The target is a trigger factor C-terminal domain-containing protein from Candidatus Saccharibacteria. The site considered here is almost entirely helical, with a mixture of charged, polar and nonpolar side chains. The binder is an antibody Fv.

Target sequence: MEDAGNSFAASDKAMLEHFVDQLIDEKGINKTDRLRAELMEKVSDTVMTEILMNLPDYLLDKINAAYDENTASEELIEGIVRESGIDTETITKNALINFRESFLA

Starting design: VH: EVQLVQSGAEVKKPGSSVKVSCKASGGIFRDFVISWVRQAPGQGLEWMGGIVVASGKANYAQKFQGRVTITADESTSTAYMELSSLRSEDTAVYYCARSLRYPGAQLQSWGQGTLVTVSS VL: NFMLTQPHSVSESPGKTVTISCTRSSGSLERPYLYWYQQRPGSAPTTVIYRGSRRPSGVPDRFSGSIDSSSNSASLTISGLKTEDEADYYCQSYDISLGIVVFGGGTKLTVL

All structures and outcomes described here come from computation, and none has been measured in an experiment. Residues are numbered sequentially along each chain, not by an antibody convention.

## Variant 1: light-chain 31

What does light-chain R31→N do in CDR-L1?

Prediction: The variant ranks worse than the start, which remains the running best. Arginine forms a salt bridge with target D57 that neutral asparagine cannot make. That loss is a plausible cause, but the variant cannot be placed reliably on the target.

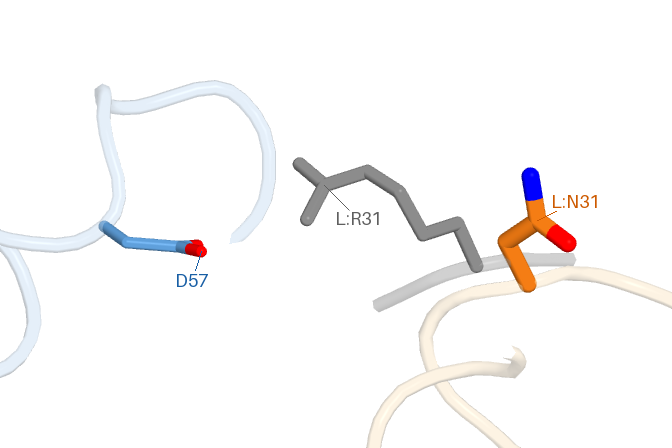
Light-chain R31→N beside target D57, with the old side chain in gray, the new one in orange and the target residue in blue. The close-ups each come from a single predicted structure, whose polar contacts are dashed; some don't hold up in repeat predictions, and the text doesn't count them.

## Variant 2: heavy-chain 102

How does heavy-chain Y102→L fare in CDR-H3?

Prediction: Predicted affinity falls, so tyrosine stays. It lies against target D45, M48 and L52. Leucine is hydrophobic but may be too small to cover that patch, although the variant's modelled position is too uncertain to confirm this.

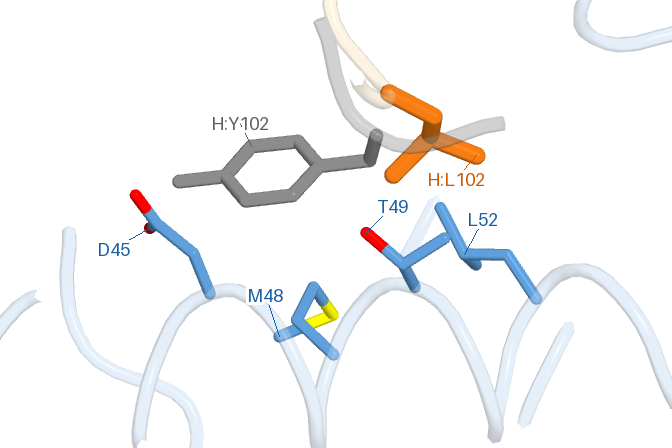
Heavy-chain Y102→L, overlaid on the earlier design's pose, with target D45, M48, T49 and L52.

## Variant 3: heavy-chain 104

What follows from heavy-chain G104→P in the same loop?

Prediction: This substitution is computed to be favorable and gives the new running best. Neither residue touches the target consistently here. Nearby, heavy-chain R101 gains contact with target Y67 and heavy-chain Y102 with target T49, while heavy-chain P103 leaves target L60. Proline restricts a backbone that glycine leaves flexible, so the benefit may come from shaping the loop.

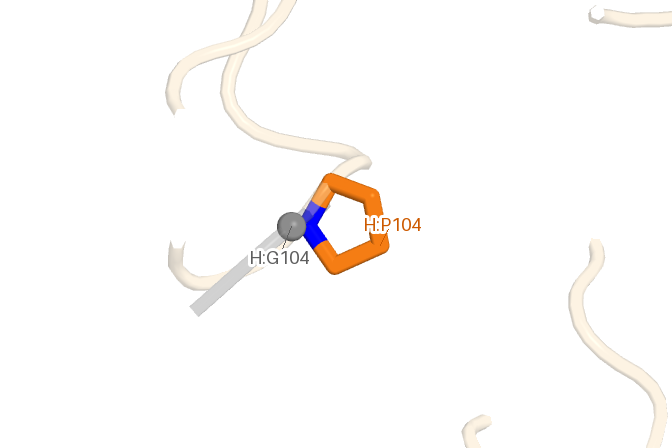
Heavy-chain G104→P, with no target residue near enough to be drawn.

## Variant 4: heavy-chain 101

With that proline carried forward, what does heavy-chain R101→D do in CDR-H3?

Prediction: The variant is a far poorer predicted binder and is dropped. In the running best, arginine rests against target Y67; with aspartate, no dependable arrangement emerges. A negative charge probably suits this region badly, since target D45, the arginine's partner in the starting design, is also negative.

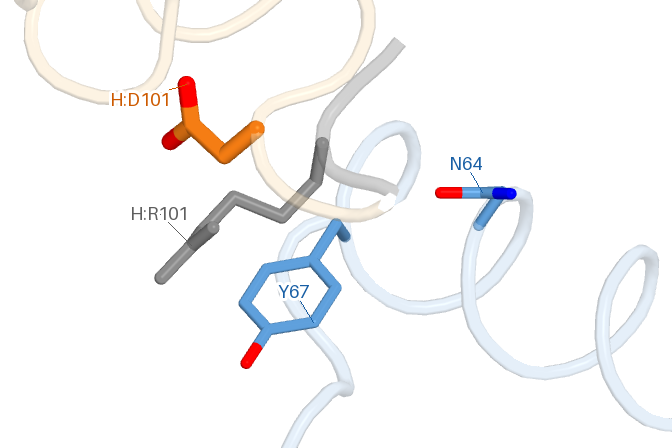
Heavy-chain R101→D, overlaid on the earlier design's pose, with target N64 and Y67.

## Variant 5: heavy-chain 100

What about the neighbouring substitution, heavy-chain L100→S?

Prediction: The ranking is about the same, and leucine is retained. Its contact with target N64 disappears, and serine finds no lasting partner. That contact appears to contribute little in this design.

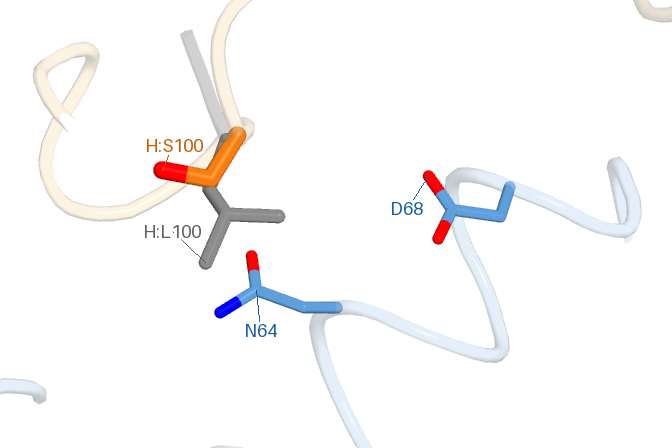
Heavy-chain L100→S with target N64 and D68.

## Variant 6: heavy-chain 101

How does heavy-chain R101→T compare with the running best?

Prediction: It underperforms in silico, so arginine remains. Threonine still touches target Y67, and light-chain R51 gains contact with target M53. Touching the tyrosine therefore seems insufficient. Arginine's charge or reach may matter, which fits a neutral replacement costing less than an acidic one.

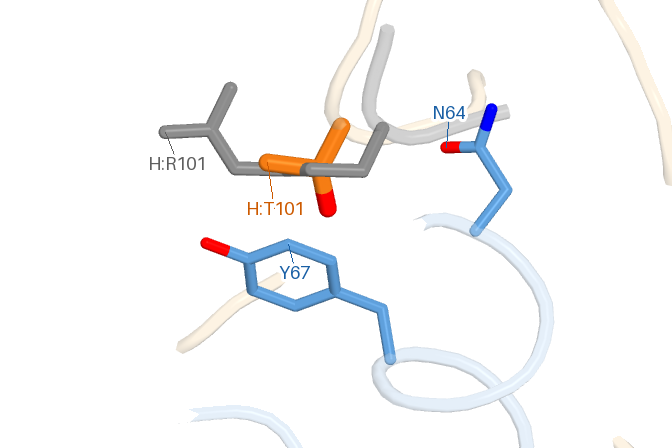
Heavy-chain R101→T with target N64 and Y67.

## Variant 7: heavy-chain 103

What happens with heavy-chain P103→N in CDR-H3?

Prediction: Predicted affinity rises sharply, making this the running best. Asparagine keeps proline's contact with target M53 and adds a hydrogen bond to target N64, which proline's side chain cannot offer.

The surroundings also adjust. Heavy-chain K57, L100 and Y102 gain contact with target E38, Y67 and D45, respectively. Heavy-chain R101 leaves target Y67, and heavy-chain Y102 loses its contact with target T49 and its backbone hydrogen bond to target N64. The gain may reflect both the new bond and this rearrangement.

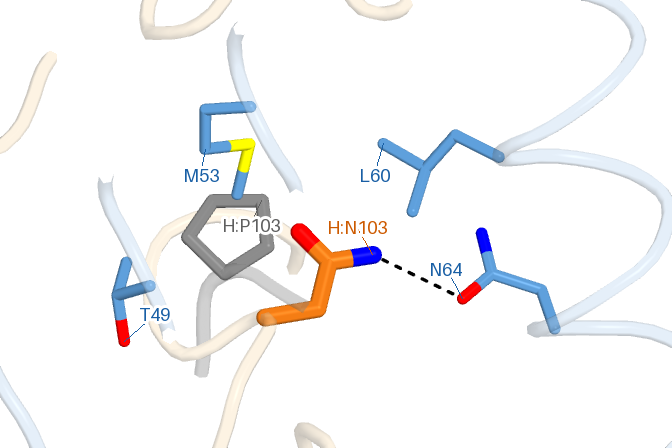
Heavy-chain P103→N with target T49, M53, L60 and N64.

## Variant 8: heavy-chain 101

In this altered loop, what is the effect of heavy-chain R101→Y?

Prediction: The variant ranks far worse and is set aside. Arginine now forms salt bridges with target E41 and D45, whereas tyrosine leans on target Y67 and hydrogen-bonds to it. Heavy-chain Y102 trades target D45 and M48 for T49 and I63, and heavy-chain K57 moves from target E38 to pair with E41. Aspartate, threonine and tyrosine all remove the positive charge at this position, a likely shared liability.

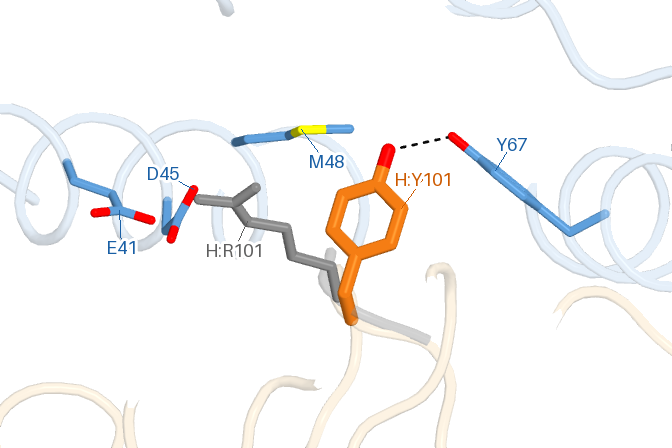
Heavy-chain R101→Y with target E41, D45, M48 and Y67.

## Variant 9: light-chain 50

Where does the framework substitution light-chain Y50→K rank?

Prediction: It is roughly level with the running best, which keeps tyrosine. A hydrogen bond and close contact with target D61 give way to a salt bridge with the same residue. The two ways of engaging this aspartate seem comparable.

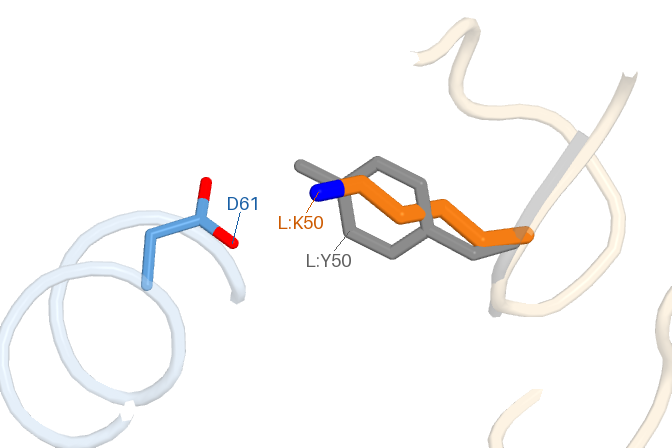
Light-chain Y50→K with target D61.

## Variant 10: light-chain 54

What does light-chain R54→H change in CDR-L2?

Prediction: The substitution is computed to be unfavorable and is not kept. Arginine lies along target D57 and forms a salt bridge with target D61. Histidine touches and hydrogen-bonds to D57 but loses the bridge, probably because it is shorter and mostly neutral.

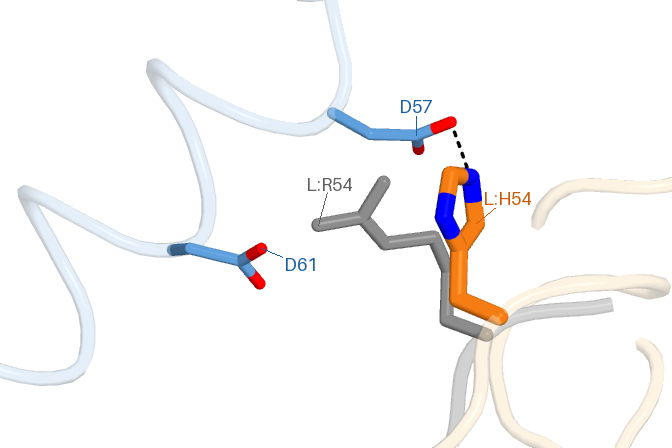
Light-chain R54→H with target D57 and D61.

## Variant 11: light-chain 32

How does the design respond to light-chain P32→F in CDR-L1?

Prediction: Predicted affinity falls steeply, and proline stays. Phenylalanine retains the contact with target M53 and also reaches target L60, while light-chain R51 gains bonds to target D57 and D61. However, heavy-chain N103 loses target M53 and N64, and heavy-chain Y102 loses target D45. The bulky ring may crowd CDR-H3 off their shared patch.

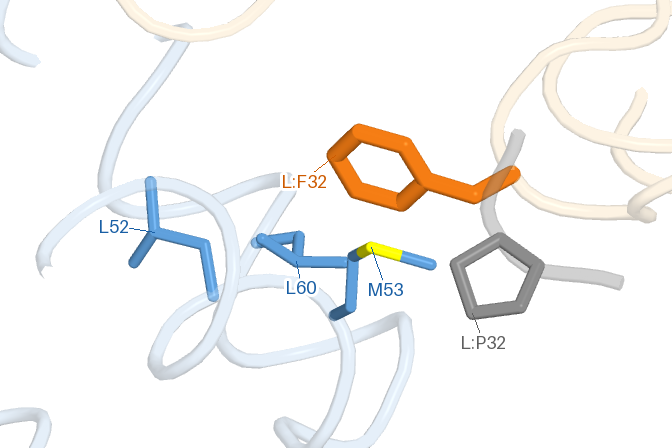
Light-chain P32→F with target L52, M53 and L60.

## Variant 12: light-chain 51

What comes of light-chain R51→M in CDR-L2?

Prediction: The result is a much poorer predicted binder, leaving the running best unchanged. Arginine forms a salt bridge with target D57, hydrogen-bonds to the backbone of target L55 and touches target L60. Methionine makes only nonpolar contact, with target M53 and L60.

The binder also shifts. Heavy-chain Y102 leaves target D45 for T49, I63 and N64, while heavy-chain N103 and P104 lose target N64 and T49, respectively. Arginine's polar interactions likely help hold the Fv in position.

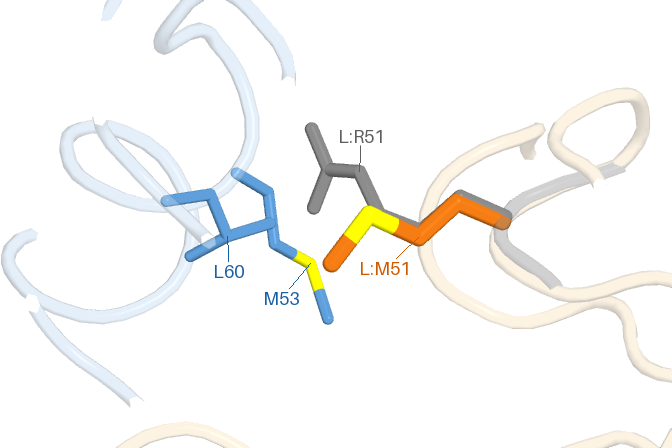
Light-chain R51→M with target M53 and L60, the old binder overlaid on the new pose.

## Variant 13: heavy-chain 103

Back in CDR-H3, how does heavy-chain N103→H fare?

Prediction: Predicted affinity is essentially unchanged, and asparagine is retained. Histidine preserves the contact with target M53 and the hydrogen bond to target N64, and adds contact with target L60. Elsewhere, light-chain R51 rearranges its interactions and heavy-chain Q106 loses a hydrogen bond to target N64. The tie suggests that either polar side chain can fill this role.

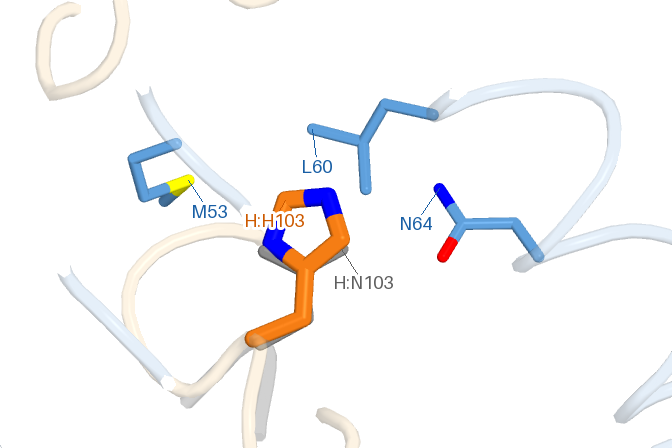
Heavy-chain N103→H with target M53, L60 and N64.

## Variant 14: light-chain 54

What is the effect of light-chain R54→D in CDR-L2?

Prediction: It underperforms severely in silico and is discarded. Aspartate still touches target D57, but now sets one negative charge beside another. The salt bridge to target D61 disappears, and light-chain Y50 no longer rests against that residue. Repulsion would explain why aspartate costs more than histidine.

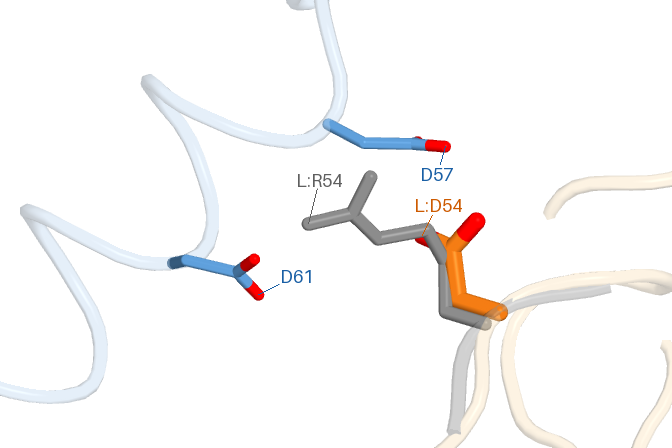
Light-chain R54→D with target D57 and D61.

## Variant 15: light-chain 96

What does light-chain I96→N do in CDR-L3?

Prediction: The variant ranks better and becomes the running best. Isoleucine sits against target T46, T49 and E50. Asparagine stays against both threonines and hydrogen-bonds to E50 and the T46 backbone, so an amide seems better matched to this polar patch. Light-chain L98 also gains contact with target S102, while heavy-chain R98 loses its salt bridge to target D68.

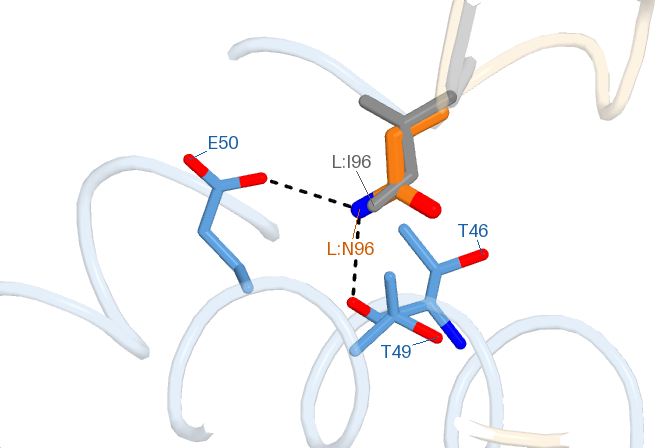
Light-chain I96→N with target T46, T49 and E50.

## The overall best

The best design combines heavy-chain P103→N + heavy-chain G104→P + light-chain I96→N. It ranks far better than the start, and its interface is modelled with confidence.

Final design: VH: EVQLVQSGAEVKKPGSSVKVSCKASGGIFRDFVISWVRQAPGQGLEWMGGIVVASGKANYAQKFQGRVTITADESTSTAYMELSSLRSEDTAVYYCARSLRYNPAQLQSWGQGTLVTVSS VL: NFMLTQPHSVSESPGKTVTISCTRSSGSLERPYLYWYQQRPGSAPTTVIYRGSRRPSGVPDRFSGSIDSSSNSASLTISGLKTEDEADYYCQSYDNSLGIVVFGGGTKLTVL

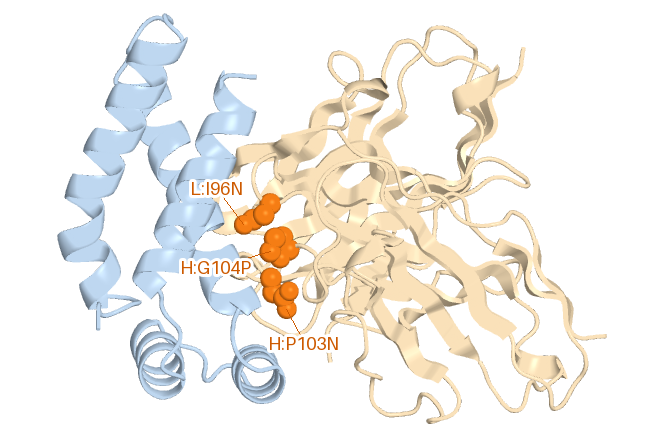
The whole final complex, with the target in pale blue, the binder in pale orange and the side chains that differ from the start as orange spheres.

## What this target wants

The predictions favor positive charge facing the target's acidic residues: arginine at heavy-chain 101 near target D45, and at light-chain 31, 51 and 54 around target D57 and D61. Extra charge is not automatically useful, as lysine only matches tyrosine at light-chain 50.

Around target M48, L52 and M53, they favor tyrosine at heavy-chain 102 and compact proline at light-chain 32. Proline is also preferred to glycine at heavy-chain 104, where it touches target T49 in the final design. Hydrogen-bonding side chains suit the polar spots: asparagine or histidine at heavy-chain 103 for target N64, and asparagine at light-chain 96 for target T46 and E50. Heavy-chain 100 appears more tolerant.

The predictions argue against replacing those arginines, placing acidic side chains at heavy-chain 101 or light-chain 54, trading the heavy-chain 102 ring for leucine, or putting a bulky ring at light-chain 32.